A tyrosine stood among the aliphatic side chains and lysines of a largely helical site on the target, an RNA-binding protein from Portibacter (possibly a single domain of it).

Target sequence: MPIKDILSNFIKQNKITPGYYNAKVQQIWEAKMGPSVNKHTRSVILSKDQLYIKVDSAPLKNEFMLSKDKIIALLNKELGSEIIKKIFIN

Starting minibinder, 90 residues: SSKILKKYAKLLRKIFRKAFYQSGVSKSEIKKMSFDEMVERLIESFRGEDEEENKELEKFLRMIKEDVKNNGIDFSDDDDEEEFLKLLNQ

Predicted structure:
Amino acid sequence: MPIKDILSNFIKQNKITPGYYNAKVQQIWEAKMGPSVNKHTRSVILSKDQLYIKVDSAPLKNEFMLSKDKIIALLNKELGSEIIKKIFIN
Amino acid sequence: SSKILKKYAKLLRKIFRKAFYQSGVSKSEIKKMSFDEMVERLIESFRGEDEEENKELEKFLRMIKEDVKNNGIDFSDDDDEEEFLKLLNQ
């Protein structure tokens, strides 16, 4: 079996690609949003092409609801790929 | 966070080493390869293939290589020798 197929199977079986992008999005969020936003961010979870953000600040939640497209564009630029299609803010 | 990213990088390193072993590369040669060398050899194994999946896998591997470098991830504290020996017995 070619090494590419062996590698691809292991990556798929362990769900490495989606897990890695999820971890990378969390790192980018932490690096780009600043201390105040990070203080109020409870979770950042990427599932497939959907990003779930939980925040504990009503003013911040409202700001993010108005800026969804801007947040998606920022994160996808830092990822280097158009991974995120939709954002849910809770 | 960078801790989660390091965890995935360590898992990927183990998967790379298993893939090389199953493709016929000797244990002693695998032990000598750095993470960077493993990534480049894997990408070279795709050369001449135009499949979209190969291009996406190469893109993923190059992203991981850069992330390992940029986050200063080292593998000196990885206790994978015992687990690598277990993989050899499968």
């Amino acid at each position: 079996m070619p090494i590419k197929d062996i590698l691809s199977n292991f990556i798929k079986q362990n769900k490495i690609t989606p897990g890695y992008y999820n971890a990378k999005v969390q790192q980018i969020w932490e690096a780009k949003m600043g201390p105040s936003v990070n203080k109020h961010t409870r979770s950042v979870i990427l599932s497939k092409d959907q990003l779930y953000i939980k925040v504990d600040s009503a003013p911040l939640k409202n700001e993010f609801m108005l800026s969804k497209d801007k947040i998606i564009a920022l994160l996808n630029k830092e990822l280097g790929s158009e991974i995120i299609k939709k954002i849910f803010i809770n | 966070s960078s801790k989660i990213l390091k965890k995935y990088a360590k898992l990927l390193r183990k998967i790379f080493r298993k893939a090389f072993y199953q493709s016929g590369v000797s244990k002693s040669e695998i032990k000598k390869m750095s993470f960077d060398e493993m990534v480049e050899r894997l990408i070279e194994s795709f050369r001449g293939e135009d499949e979209e999946e190969n291009k996406e896998l190469e893109k993923f591997l190059r992203m991981i290589k850069e992330d390992v470098k940029n986050n200063g991830i080292d593998f000196s504290d990885d206790d994978d020798e015992e687990e690598f020996l277990k993989l050899l017995n499968q």

That tyrosine, target Y20, lay against both helix 1 and helix 4 of the binder. Elsewhere the target presented hydrophobic I3, I6, L7, F10 and I16, along with positively charged K4, K12 and K24. All structures and binding effects described here were computed from modelled interfaces, and none was measured.

## Variant 1: L5M+Y8F+F20V+F46Y

The combination L5M+Y8F+F20V+F46Y brought a large predicted loss. Binder L5 and Y8 had rested against target Y20 and A23, while binder F20 and F46 had met target I3 and K4, respectively. The substitutions looked conservative, but the variant could not be placed reliably on the target, and none of them could be blamed individually.

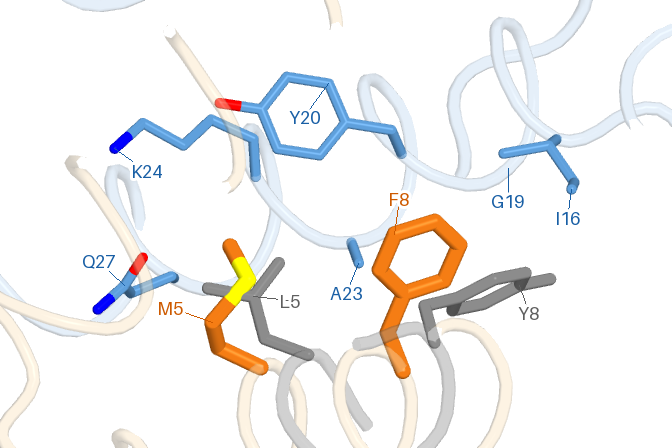
Binder Y8F and L5M near target I16, Y20, A23 and K24, with old side chains in gray, new ones in orange and target residues in blue. Here and below, any dashes link polar atoms that lie close in one sampled model; the text goes by what most predictions agree on, which may be fewer bonds.

## Variant 2: S45E

S45E left the modelled interaction essentially unchanged. The serine in binder helix 3 had only grazed target I3 and K4, whereas the longer glutamate lay against I3. Binder F46 gained contact with target L7, but binder E51 and N54 lost their polar bonds to target K4. Gains and losses may have cancelled, and the starting design was kept.

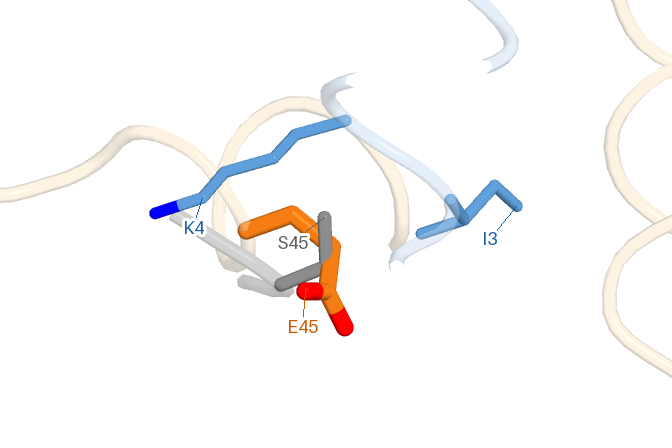
Binder S45E beside target I3 and K4.

## Variant 3: E51D

With E51D, predicted affinity stayed about level. The glutamate, in a binder loop, had formed a salt bridge with target K4; aspartate, one carbon shorter, made no lasting contact. This suggested that the bridge contributed little, as is common for ion pairs on flexible loops. The substitution was not retained.

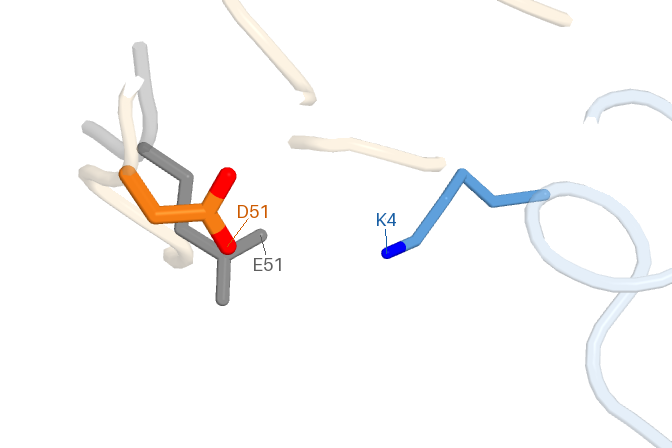
Binder E51D with target K4.

## Variant 4: L12K+A19W+F20S+D67Q

By the model, L12K+A19W+F20S+D67Q was far less likely to bind. In binder helix 1, L12 had touched target I16, A19 had fitted against target I3, I6 and L7, and F20 had met I3. In helix 4, D67 had bonded to target Y20 and K24. No dependable arrangement emerged for the variant, so misplaced charge, crowding and lost bonds all remained possible causes.

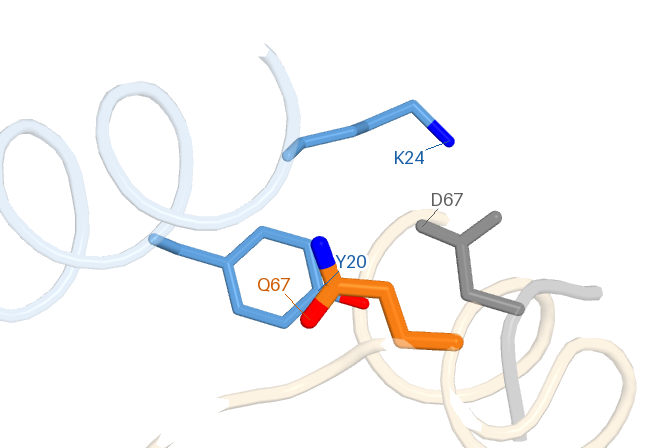
Binder D67Q near target Y20 and K24, with the variant superimposed on the earlier design.

## Variant 5: L42F

The modelled interaction got weaker with L42F. Leucine in binder helix 3 had contacted target I3 and L7, while phenylalanine kept L7 but exchanged I3 for K4. Binder A19 also lost target I3, although it gained F10. The rigid ring probably fitted this aliphatic patch less well than leucine did.

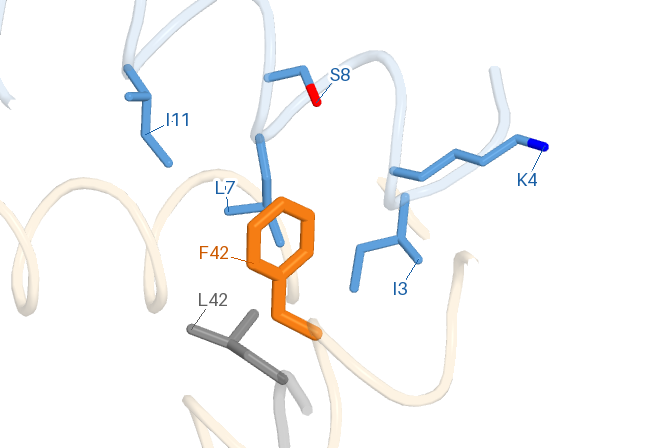
Binder L42F among target I3, K4, L7, S8 and I11.

## Variant 6: F20E

F20E was expected to reduce affinity. Glutamate in binder helix 1 still reached target I3, but it set a charge beside a hydrocarbon side chain, a likely penalty. Farther away, binder E53 lost its hydrogen bond to target S8, and binder L61 lost contact with target L7. The starting design remained the best design so far.

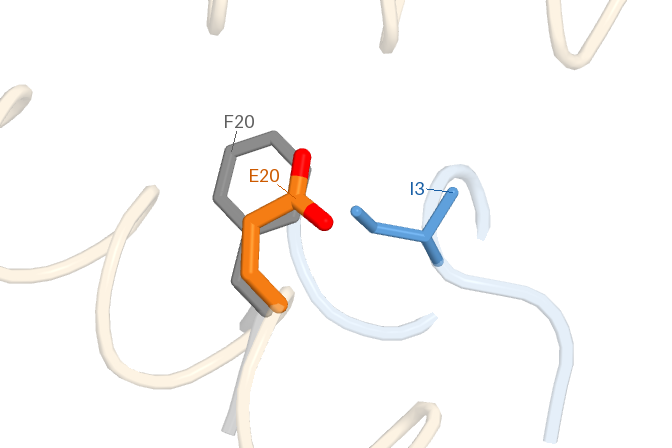
Binder F20E next to target I3.

## Variant 7: A19T

A19T produced a predicted gain. Threonine in binder helix 1 kept alanine's contacts with target I3, I6 and L7 and extended to F10, so the small branched side chain plausibly filled spare room. Binder I15 also reached target N14, and binder E49 formed a salt bridge with target K4. This became the best design so far, and A19T was carried forward.

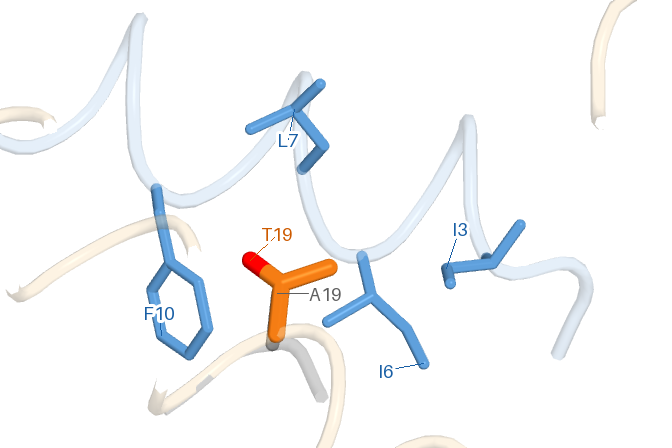
Binder A19T facing target I3, I6, L7 and F10.

## Variant 8: T19Y

At the same position, T19Y made the modelled interaction much weaker. Of target I3, I6, L7 and F10, tyrosine retained only I3, and binder L11 and I15 came away from target I16. A space that accepted threonine apparently could not hold an aromatic ring without disturbing helix 1. Threonine stayed.

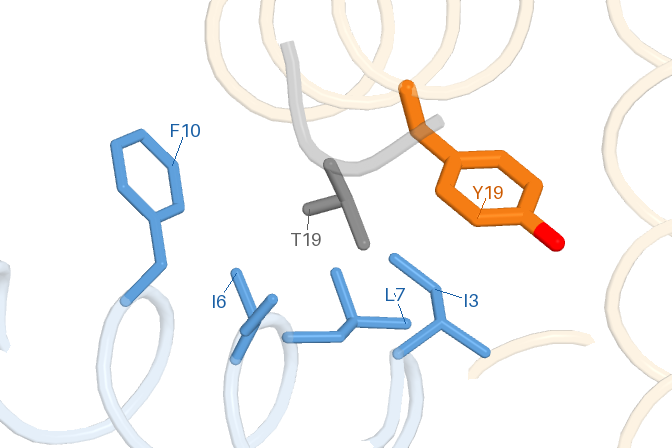
Binder T19Y with target I3, I6, L7 and F10.

## Variant 9: S45E+N54D+F60L+I64V

Together, S45E+N54D+F60L+I64V were expected to enhance affinity. Binder E45 again leaned on target I3. In helix 4, N54D turned a simple contact with target K4 into a salt bridge. Binder L60 kept target T17 and Y20 but gave up the phenylalanine's contacts with I16 and Y21, and binder V64 still met Y20. Nearby, binder L57 added target S8 and I11.

The new charge pair may have helped, as may smaller side chains that let helix 4 settle differently. S45E had been neutral in the starting design and the others were never tried alone, so the credit belonged to the group. All four joined A19T in the best design so far.

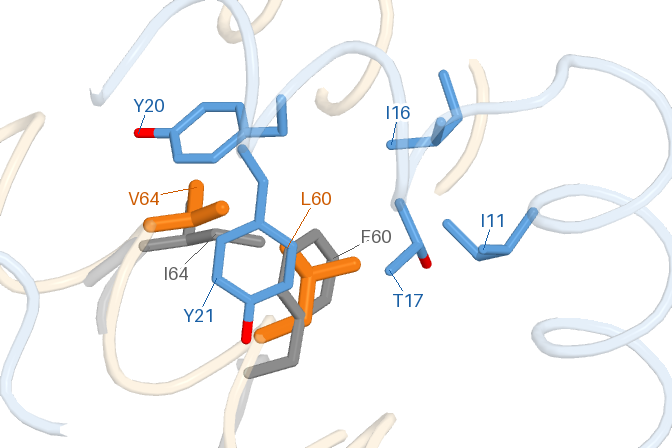
Binder F60L and I64V near target I11, I16, T17, Y20 and Y21.

## Variant 10: L57M

L57M made no appreciable difference to predicted binding. Methionine in binder helix 4 preserved leucine's contacts with target S8 and I11 but not with L7. A flexible hydrophobic side chain of similar size seemed an adequate replacement, though leucine was kept.

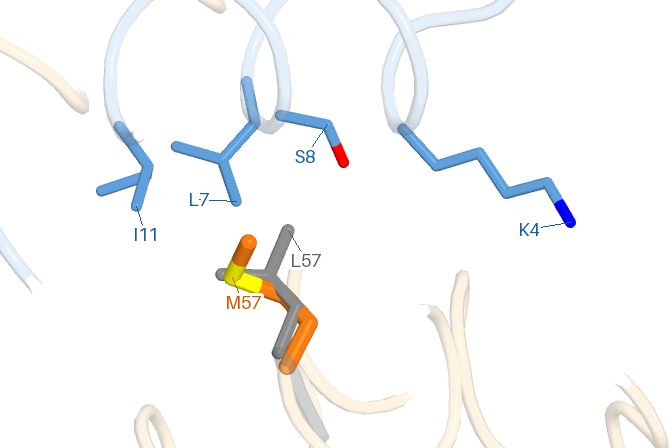
Binder L57M alongside target K4, L7, S8 and I11.

## Variant 11: I4L+L5A+F46I+L61G

A large predicted loss followed I4L+L5A+F46I+L61G. Binder I4 had touched target A23, binder L5 had spanned target Y20, A23, K24 and Q27, and binder F46 and L61 had shared target L7. The variant's position on the target was uncertain. Alanine and glycine removed hydrophobic surface, and glycine may also have loosened helix 4, but these effects were not separated.

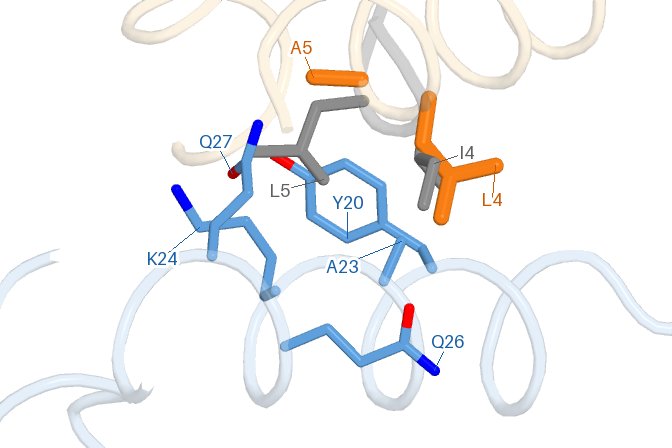
Binder L5A and I4L near target Y20, A23, K24, Q26 and Q27.

## Variant 12: Y8D+L12Y+F16R+E49Q

Y8D+L12Y+F16R+E49Q left the design much less likely to bind, by the model. Binder Y8 and L12 had both covered target I16 and Y20, while binder F16 had met target L7 and loop residue E49 had met target K4. With no trustworthy complex to inspect, one reasonable inference was that aspartate and arginine were ill suited to the hydrophobic face of helix 1.

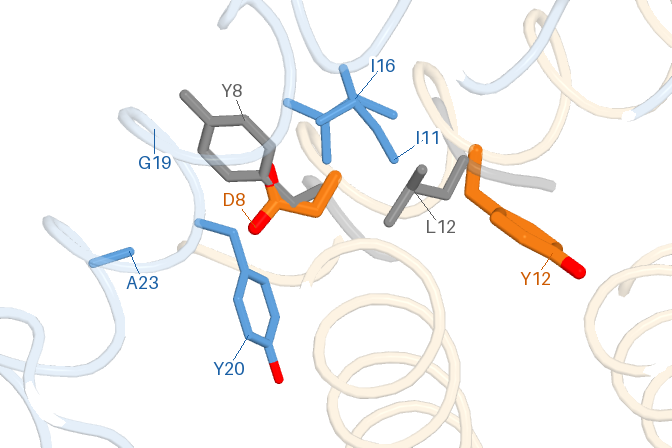
Binder Y8D and L12Y with target I11, I16, G19, Y20 and A23.

## Variant 13: F16W+T19K+E49V+L57V

The set F16W+T19K+E49V+L57V was expected to reduce affinity sharply. Binder W16 maintained contact with target L7, but K19 lost target I3 and L7, lying against I6 and F10. Binder V49 only brushed target K4, and V57 held target I11 while losing L7 and S8. Thinner coverage of L7 and a long charged residue at position 19 were plausible causes, though neither was isolated.

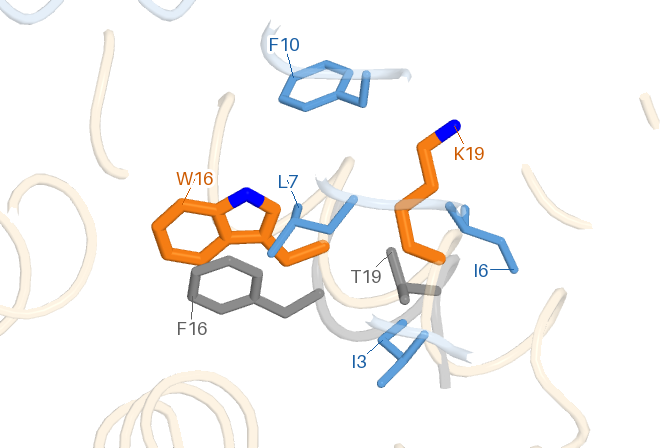
Binder T19K and F16W beside target I3, I6, L7 and F10.

## Variant 14: Y8N+K18L+F20L+L60M

With Y8N+K18L+F20L+L60M, the modelled interaction became far weaker. Binder L18 still met target F10, and M60 still met target T17 and Y20. However, binder N8 scarcely reached the surface around target G19, Y20 and A23 that tyrosine had covered, and binder L20 and T19 both lacked the earlier contacts with target I3. The contacts thus pointed, without proof, to the missing aromatic rings.

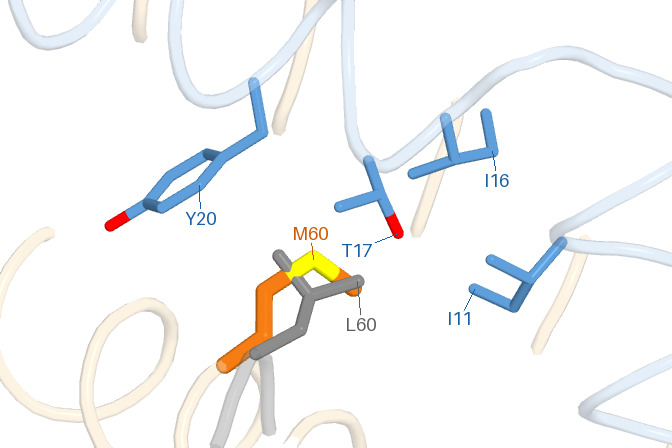
Binder L60M near target I11, I16, T17 and Y20.

## Variant 15: F46A

F46A was about as likely to bind, by the model, as the best design so far. Alanine in binder helix 3 gave up the ring's contacts with target K4 and L7, while binder D54 added packing against K4 and binder L60 took over target I11 from L57. Neighbouring residues may have compensated, a reminder that a large interface residue can be dispensable. The substitution was not adopted.

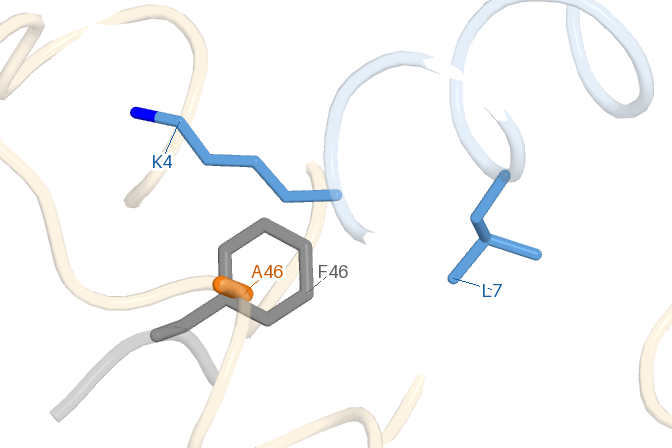
Binder F46A with target K4 and L7.

## Variant 16: L12S+Q22R+D67A+N71V

For L12S+Q22R+D67A+N71V, the predicted loss was large. Binder S12 traded hydrophobic contact with target I16 and Y20 for a hydrogen bond to Y20, and R22 stayed against target I6 and F10. In helix 4, A67 lost the hydrogen bond to target Y20 and the salt bridge to K24, while V71 lost the hydrogen bond to target Q27. The serine's new bond apparently could not offset the combined losses.

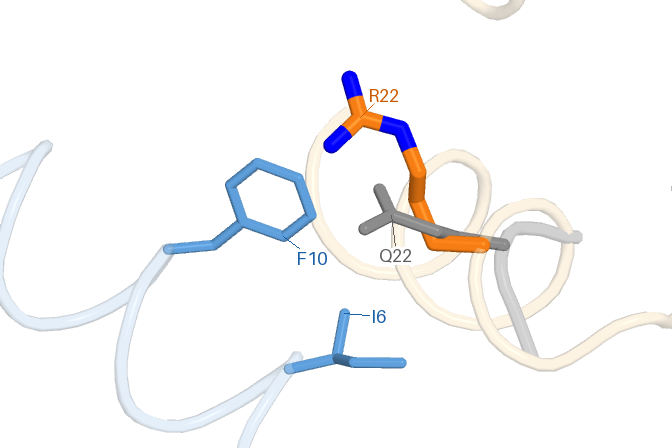
Binder Q22R next to target I6 and F10.

## Variant 17: D67A

On its own, D67A was expected to reduce affinity greatly. The aspartate in binder helix 4 had lain against target Y20 and K24, hydrogen bonding to the tyrosine and pairing with the lysine's charge. Alanine could form neither bond, and no reliable binding geometry was found. This suggested that D67 anchored that end of the interface, and that its replacement could have contributed to the outcomes of variants 4 and 16.

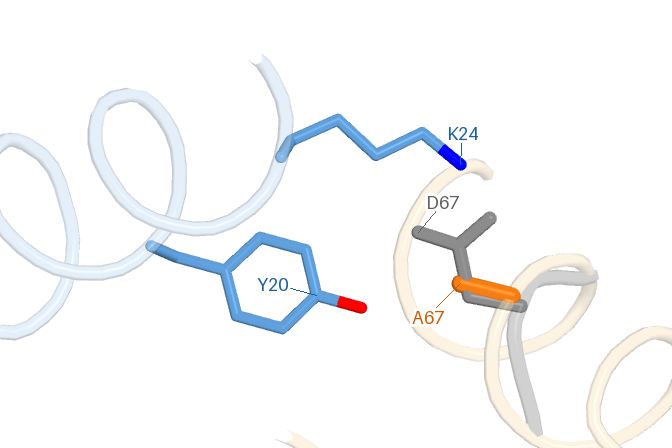
Binder D67A near target Y20 and K24, with the variant overlaid on the earlier design.

## The overall best design

The best design overall was variant 9, which carried A19T+S45E+N54D+F60L+I64V. It had a confidently modelled interface and a predicted gain over the start.

Final sequence: SSKILKKYAKLLRKIFRKTFYQSGVSKSEIKKMSFDEMVERLIEEFRGEDEEEDKELEKLLRMVKEDVKNNGIDFSDDDDEEEFLKLLNQ

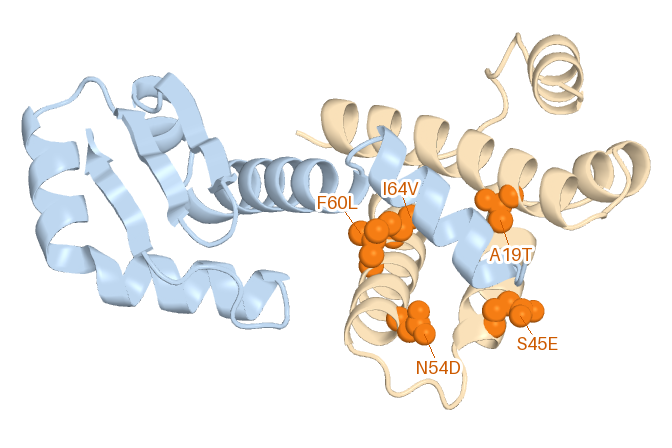
The whole final complex, with the target in pale blue, the binder in pale orange and side chains that differ from the start as orange spheres.

## What the predictions favored

At target Y20 and K24, the predictions favored aspartate at binder position 67, able to accept a hydrogen bond and form a salt bridge at once. Binder L5, Y8 and L12 supplied hydrophobic cover around Y20, although they were only ever changed in combinations. Leucine at 60, valine at 64 and an aspartate at 54 facing target K4 were favored as a group with E45.

At the patch formed by target I3, I6, L7 and F10, the preference was for closely fitted, uncharged side chains: threonine over alanine or tyrosine at binder position 19, leucine over phenylalanine at 42, and phenylalanine over glutamate at 20. Positions 45, 46, 51 and 57 tolerated the single substitutions tried. By the model, the changes to avoid were aromatic bulk at 19 or 42, a negative charge at 20, combinations that stripped the hydrophobic face of helix 1, and removal of the carboxylate at 67.